# A minibinder at the helical surface of a CBS domain protein

The target, a CBS domain-containing protein from Alphaproteobacteria: MTDAGTIEPYMRTEFLRLHPDTVIRRAIAELLASGESAAPVVDDSGHLVGIFTQKDCFAPALQSAYYQSWPDTVARFMTAEVRTLDAHCGLIAAAEIFHGEPFRAFPVTQGGSLVGMLSRADLLAAFIAFG

The starting minibinder, 86 residues long: MHFDLGEYGNNDAAFLFATDTFVYTNRNKEEVTEKELQDFKRFLEEFAERAARSPEDENADDEVEFGEHLIGMAEDLIEEARRRGR

Folding the sequences together gives this model.
């Protein structure tokens, strides 16, 4: 019954969440202060609408330097097409997804709801603990 | 203005400081001296050099490129300050 190789025991359930209307400078500051490589973007209804990564911070920063003002909101600079992992996803399947994707972290869903985040480091730790 | 990269243990905090400082100096360029701009440029050069020394950091290349862009813009501000005689 227990498939000891799923991601659910190893995902993080406490993580930074951003809103699509969050002012971009604040979102960057919060992400960097959190130490997270990425944060899910969640609307008022609780729907996952994107992911905002440390790499996503550079374009708005360059634009603010050039145009002398911080541009707009998270929604403009986030990645809207979000790959997610199901909480019952196996560790090996998750590793294959990490291998084929440029992202270092993925939102984890269960029944369509955001329930966690899994980073590449979390996955590595899971393999070490499991094996 | 005080520009000491050593006060920023990692480039994340330095990145945000550099960006805010550039926005401020660009908005207030008649109040910023050539010397302050040269000190800021030196800070940006050290930022880019520190990023380049950390190739294991997945953001290192982006940080180097970001720093180089800001250095170029700071050079433009320095020339403007020289034309104003400050």
């Amino acid at each position: 019954m227990t498939d000891a190789g799923t991601i659910e025991p190893y995902m993080r359930t406490e993580f930074l969440r951003l809103h699509p209307d969050t002012v971009i400078r604040r979102a960057i500051a919060e992400l960097l202060a959190s130490g997270e490589s990425a944060a899910p973007v969640v609307d008022d209804s609780g729907h996952l609408v994107g992911i905002f990564t440390q790499k996503d911070c550079f374009a708005p920063a360059l634009q603010s330097a050039y145009y002398q003002s911080w541009p707009d909101t998270v929604a403009r600079f986030m990645t809207a097409e979000v790959r997610t992992l199901d909480a019952h996803c196996g560790l090996i399947a998750a590793a294959e997804i990490f291998h084929g994707e440029p992202f270092r972290a993925f939102p984890v869903t269960q029944g369509g709801s955001l329930v966690g985040m899994l980073s590449r480091a979390d996955l590595l730790a899971a393999f070490i603990a499991f094996g | 203005m005080h520009f000491d990269l050593g006060e920023y243990g990692n480039n994340d905090a330095a990145f945000l400081f550099a960006t805010d400082t550039f926005v401020y100096t660009n908005r207030n360029k008649e109040e910023v001296t050539e010397k302050e701009l040269q000190d800021f440029k030196r800070f940006l050069e050290e930022f880019a050099e520190r990023a380049a020394r950390s190739p294991e950091d997945e953001n290192a290349d982006d940080e180097v490129e970001f720093g180089e862009h800001l250095i170029g813009m700071a050079e433009d501000l320095i020339e403007e300050a020289r034309r104003r005689g400050r």

The target's site is mostly helical, with nonpolar Leu32, Phe58, Ala61, Leu62 and Ala65 accompanied by charged Arg25, Lys55 and Arg104. The binder meets it with helix 1, helix 3 and the loop preceding helix 3. All structures and binding outcomes here are computed, not measured. Each variant is built from and compared with the incumbent, the best design so far.

## The two contact helices and the loop

The first variant changes binder phenylalanine 15 to methionine. The original ring, on helix 1, rests against target Leu32, Cys57, Phe58 and Ala61. For this variant, predicted binding is far worse. No reliable pose emerges, but a flexible chain plausibly fills this nonpolar patch less well than a broad ring.

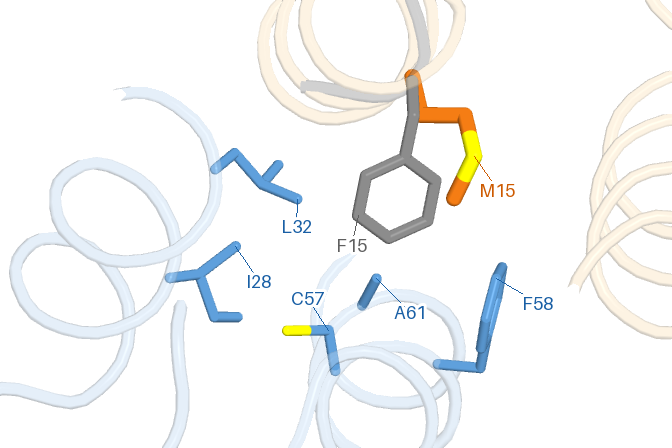
Phenylalanine 15 to methionine, overlaid on the earlier pose, with the old side chain gray, the new orange, and target Leu32, Cys57, Phe58 and Ala61 blue. Dashes in these pictures mark polar contacts in a single prediction; only those that persist from model to model count as bonds in the text.

Next the binder takes aspartate 12 to tyrosine, leucine 16 to aspartate, phenylalanine 66 to tryptophan and methionine 73 to tryptophan. The first three originally touch target Leu32; Arg25 and Ala29; and Phe58, Ala61 and Leu62, respectively, while the methionine grazes Ala65 and Tyr66. With these changes, binding is expected to weaken sharply. The pose is uncertain, and no single change can be blamed.

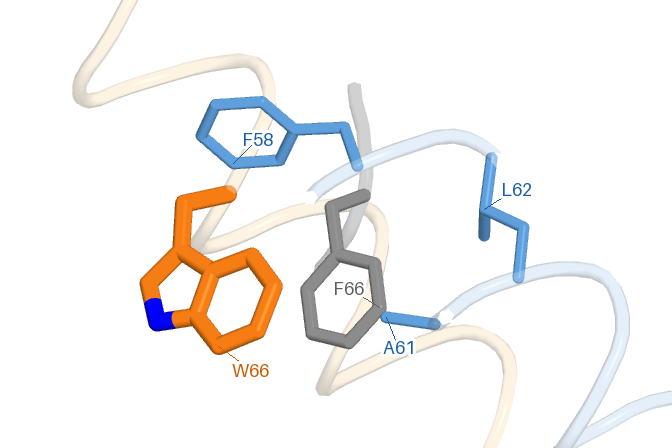
Phenylalanine 66 to tryptophan, overlaid on the earlier pose beside target Phe58, Ala61 and Leu62.

On binder helix 3, histidine 69 to glutamate replaces a ring lying against target Leu62. The computed verdict is a large loss. The variant has no dependable placement; a carboxylate is probably a poor neighbor for leucine.

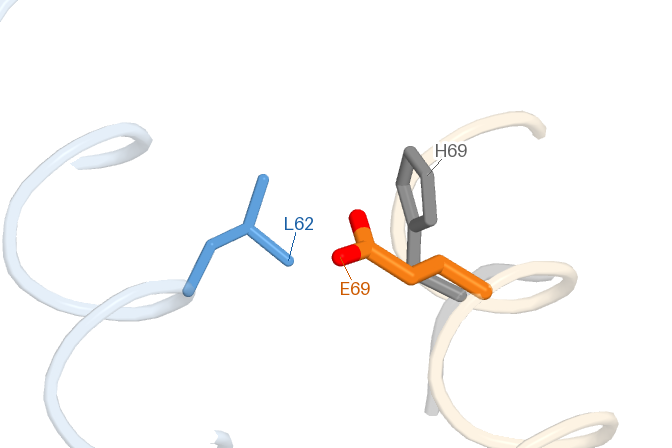
Histidine 69 to glutamate, overlaid on the earlier pose beside target Leu62.

Binder asparagine 26 to serine shortens a side chain touching Gln68 in a target loop. Once this change is made, the predicted interaction is undermined, though less severely than in the preceding variants. The geometry is unresolved, so the contacts offer no explanation.

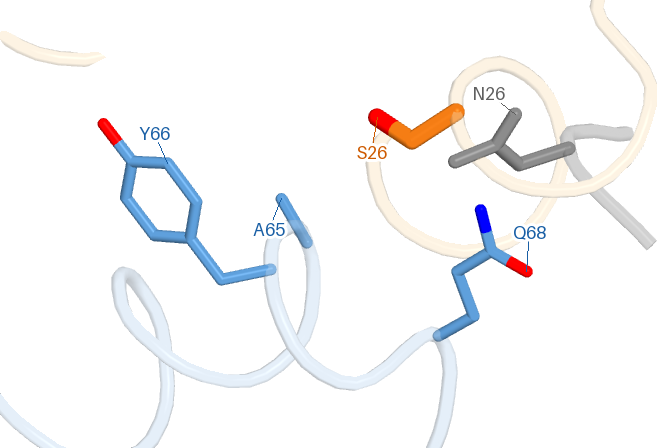
Asparagine 26 to serine, near target Ala65, Tyr66 and Gln68.

Another binder variant combines leucine 16 to methionine, asparagine 26 to glutamine, glutamate 58 to arginine and leucine 70 to alanine. In order, the old residues touch target Arg25 and Ala29, meet Gln68, form a salt bridge with Arg104, and brush Ala65. Together the changes make modelled binding far worse, with no trustworthy pose. Repulsion from target Arg104 may contribute, but is not isolated. The starting design remains the incumbent.

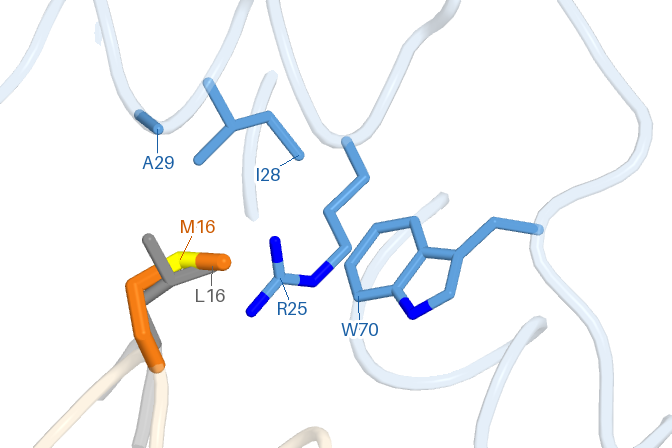
Leucine 16 to methionine, near target Arg25, Ile28, Ala29 and Trp70.

## Helix 1 around target Leu32

Binder aspartate 12 to phenylalanine replaces an acid whose only target partner is Leu32. For this variant, predicted binding is far better, and it becomes the incumbent. The ring keeps that contact and also reaches target Gln54 and Cys57. It likely covers nonpolar surface without the cost of stripping water from a charge.

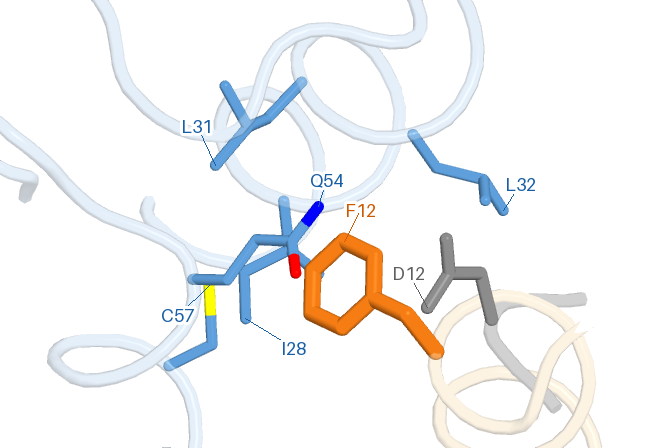
Aspartate 12 to phenylalanine, near target Leu32, Gln54 and Cys57.

Binder phenylalanine 12 to arginine exchanges that ring, against target Leu32, Gln54 and Cys57, for a long cation. When this is applied, binding is expected to weaken greatly. No convincing pose results; the patch apparently prefers a ring to a charge of either sign.

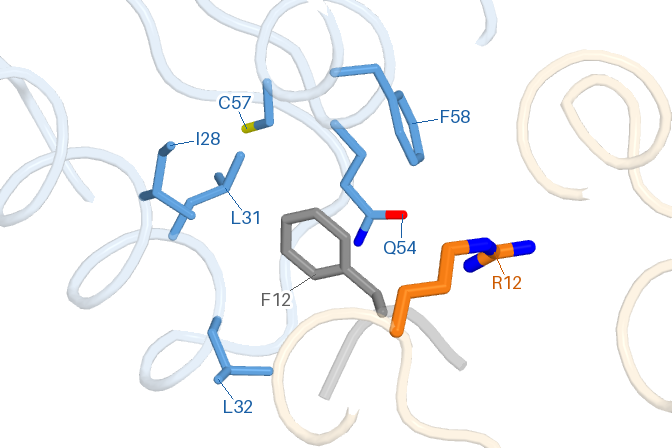
Phenylalanine 12 to arginine, overlaid on the earlier pose beside target Leu32, Gln54 and Cys57.

Binder phenylalanine 12 to tryptophan comes with leucine 16 to histidine, asparagine 26 to aspartate and arginine 27 to histidine. In the incumbent, the ring covers the target's Leu32 patch, the leucine touches Ala29 and Trp70, and the other two meet Gln68, the arginine hydrogen-bonding to its backbone. The prediction is a heavy loss. With the placement in doubt, the causes cannot be separated.

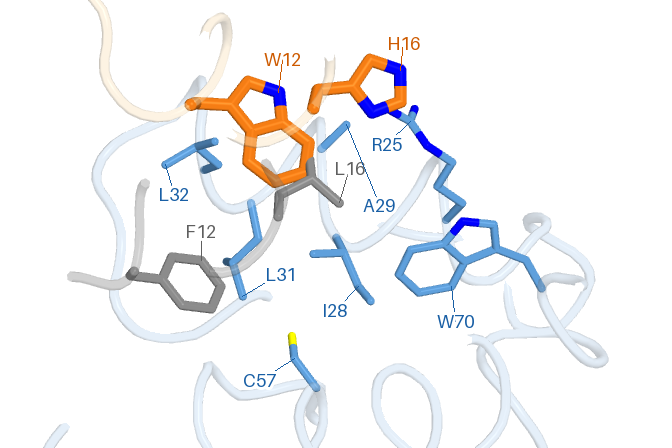
Phenylalanine 12 to tryptophan and leucine 16 to histidine, overlaid on the earlier pose beside target Ala29, Leu32 and Trp70.

## The loop and helix 3 around target Phe58

Here the binder takes glutamate 58 to glutamine, asparagine 59 to tyrosine, aspartate 62 to tyrosine and phenylalanine 66 to valine. The two acids form salt bridges with target Arg104 and Lys55, the asparagine hydrogen-bonds to Gln54, and the ring covers Phe58, Ala61 and Leu62. Once these changes are made, the modelled interaction is badly undermined.

Both tyrosines touch target Lys55 and Phe58, and binder Tyr62 hydrogen-bonds to that lysine. However, both salt bridges and the bond to target Gln54 disappear, and the valine misses Ala61. These losses may collectively outweigh the added packing.

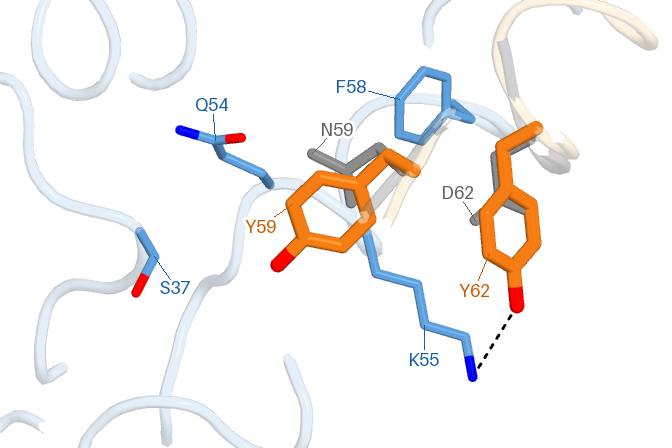
Asparagine 59 and aspartate 62 each to tyrosine, near target Gln54, Lys55 and Phe58.

## Contacts with target Gln68, Leu62 and Arg25

Binder valine 23 to alanine trims a side chain touching target Gln68. The change leaves predicted binding about the same and is not carried forward. Alanine makes no lasting contact, and binder Arg27 releases target Gln68, while binder Met73 gains target Ala65. The lost contacts may be minor, or compensated.

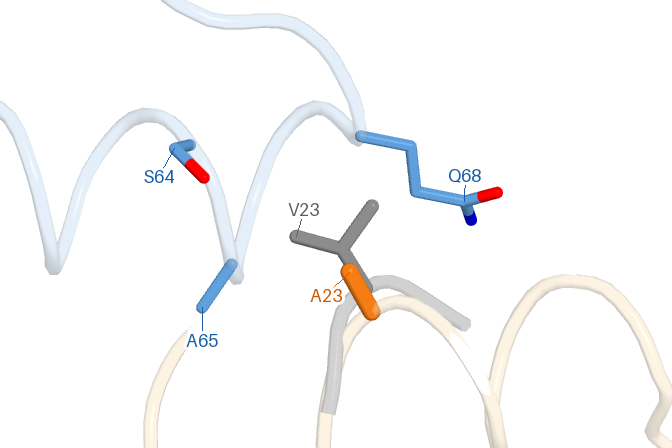
Valine 23 to alanine, near target Ser64, Ala65 and Gln68.

Binder histidine 69 to valine gives target Leu62 a nonpolar neighbor in place of the imidazole. For this variant, computed binding is far worse, and no clear pose forms. Since glutamate also fares badly here, histidine's shape may matter more than hydrophobicity alone.

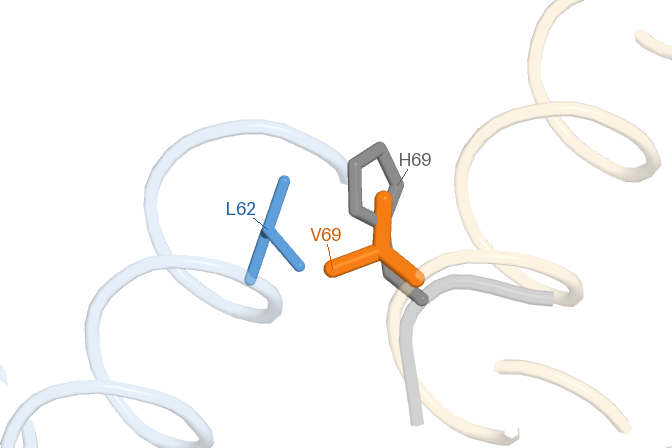
Histidine 69 to valine, near target Leu62.

Binder aspartate 20 to valine replaces the acid paired with target Arg25. With this change, binding is expected to weaken markedly. The pose is unreliable, but losing the salt bridge is the likely cause, since valine cannot offset arginine's charge.

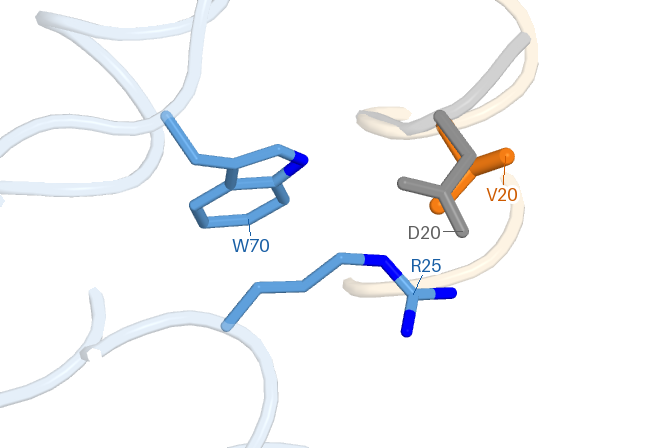
Aspartate 20 to valine, overlaid on the earlier pose beside target Arg25 and Trp70.

Binder phenylalanine 12 to tryptophan now accompanies valine 23 to isoleucine, asparagine 26 to glycine and arginine 27 to lysine. The original ring meets target Leu32, Gln54 and Cys57; the others all touch target Gln68. The computed verdict is a large loss, without a credible pose. Tryptophan may be too bulky, although it is never tested alone.

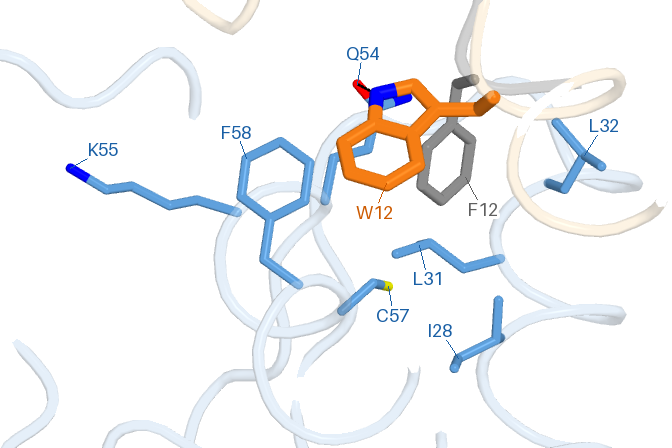
Phenylalanine 12 to tryptophan, near target Leu32, Gln54 and Cys57.

## The nonpolar face from target Leu32 to Ala65

On binder helix 3, glutamate 63 to phenylalanine replaces an acid lying against target Phe58. Once this change is made, the predicted interaction is greatly strengthened, giving a new incumbent. The partner stays the same, but an aromatic ring probably suits it better than a carboxylate does. Elsewhere, binder Phe12 gains target Ile28 and Leu31, and binder Asn26 hydrogen-bonds to the backbone of target Ala65, suggesting closer seating overall.

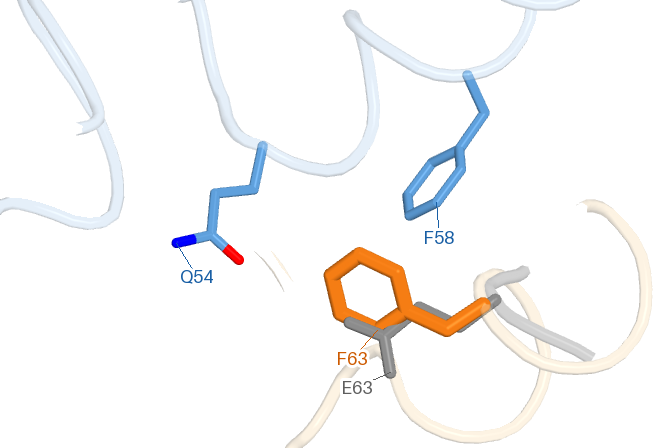
Glutamate 63 to phenylalanine, near target Gln54 and Phe58.

Binder phenylalanine 15 to isoleucine substitutes a branched chain for the ring on target Cys57, Phe58 and Ala61. This makes modelled binding far worse. Of those partners only Phe58 remains, and although binder Thr19 gains target Ser64 and Ala65, binder Asn26 loses its hydrogen bond. As with methionine, nonpolar character seems insufficient without the ring's breadth.

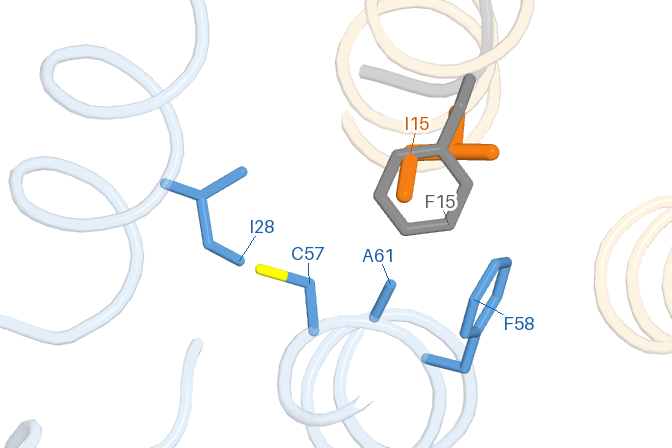
Phenylalanine 15 to isoleucine, near target Cys57, Phe58 and Ala61.

The binder next takes phenylalanine 22 to methionine, threonine 25 to phenylalanine, asparagine 26 to glycine and aspartate 62 to glycine. The old ring touches target Ala65, the threonine has no regular partner, the asparagine meets Ala65 and Gln68, and the aspartate pairs with Lys55 and touches Phe58. For this variant, predicted binding is better, and all four changes enter the incumbent.

Methionine keeps target Ala65, the new phenylalanine finds no steady partner, and the glycines only skim the target. A salt bridge and a hydrogen bond are gone, so the contacts do not explain the gain.

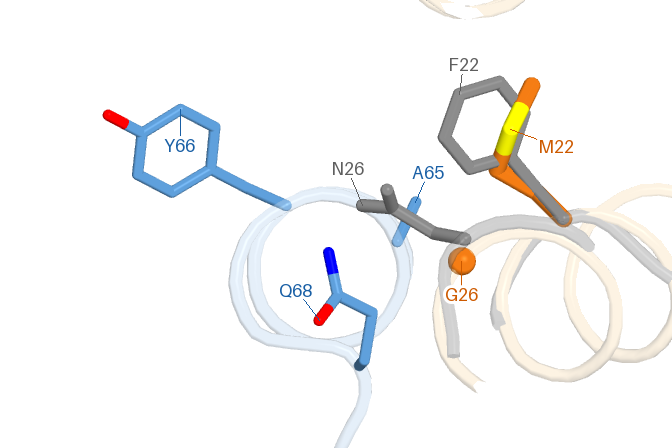
Asparagine 26 to glycine and phenylalanine 22 to methionine, near target Ala65, Tyr66 and Gln68.

Binder phenylalanine 12 to valine replaces a ring now spanning target Ile28, Leu31, Leu32, Gln54 and Cys57. When this is applied, binding is expected to weaken greatly. Valine retains only target Leu32 and is presumably too short to cover the patch.

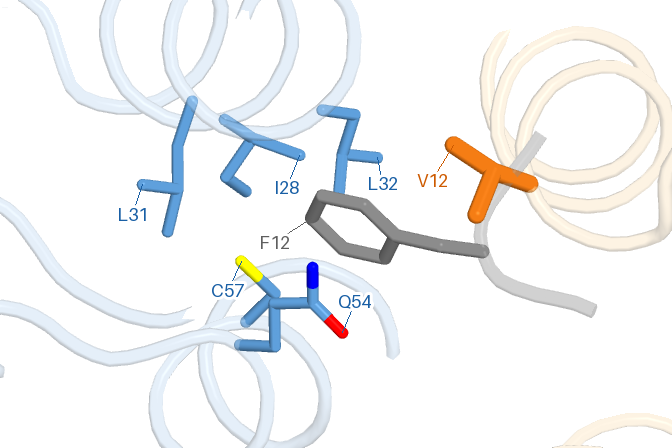
Phenylalanine 12 to valine, near target Ile28, Leu31, Leu32, Gln54 and Cys57.

## The interface as a whole

The best design carries Phe12, Met22, Phe25, Gly26, Gly62 and Phe63. Its interface is confidently modelled, and it is predicted to bind far better than the start.

Its sequence: MHFDLGEYGNNFAAFLFATDTMVYFGRNKEEVTEKELQDFKRFLEEFAERAARSPEDENADGFVEFGEHLIGMAEDLIEEARRRGR

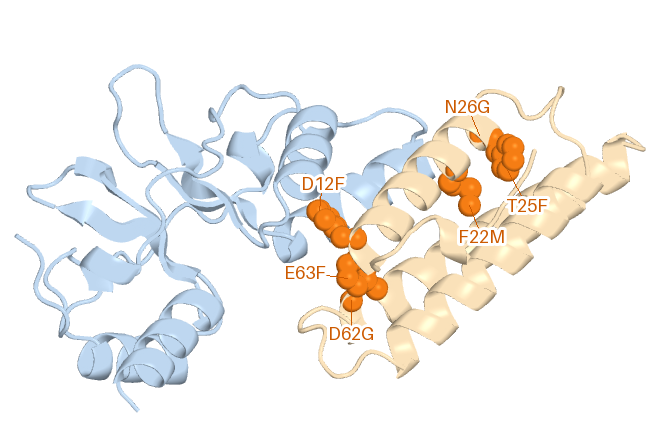
The final complex, with the target pale blue, the binder pale orange, and side chains differing from the start as orange spheres.

The predictions favor aromatic coverage of this target's nonpolar face: phenylalanine at binder position 12 over the target's Leu32 patch, at 15 against target Cys57, Phe58 and Ala61, and at 63 beside target Phe58. They also favor keeping binder Asp20 opposite target Arg25, and binder His69 against target Leu62. Binder Leu16, Glu58, Asn59 and Phe66 seem worth retaining, though they change only in groups.

The predictions disfavor charge or a short side chain at binder position 12, methionine or isoleucine at 15, valine at 20, and glutamate or valine at 69. There is more latitude at binder position 23, which tolerates alanine, and at 26 and 62, which accept glycine within one combination of changes.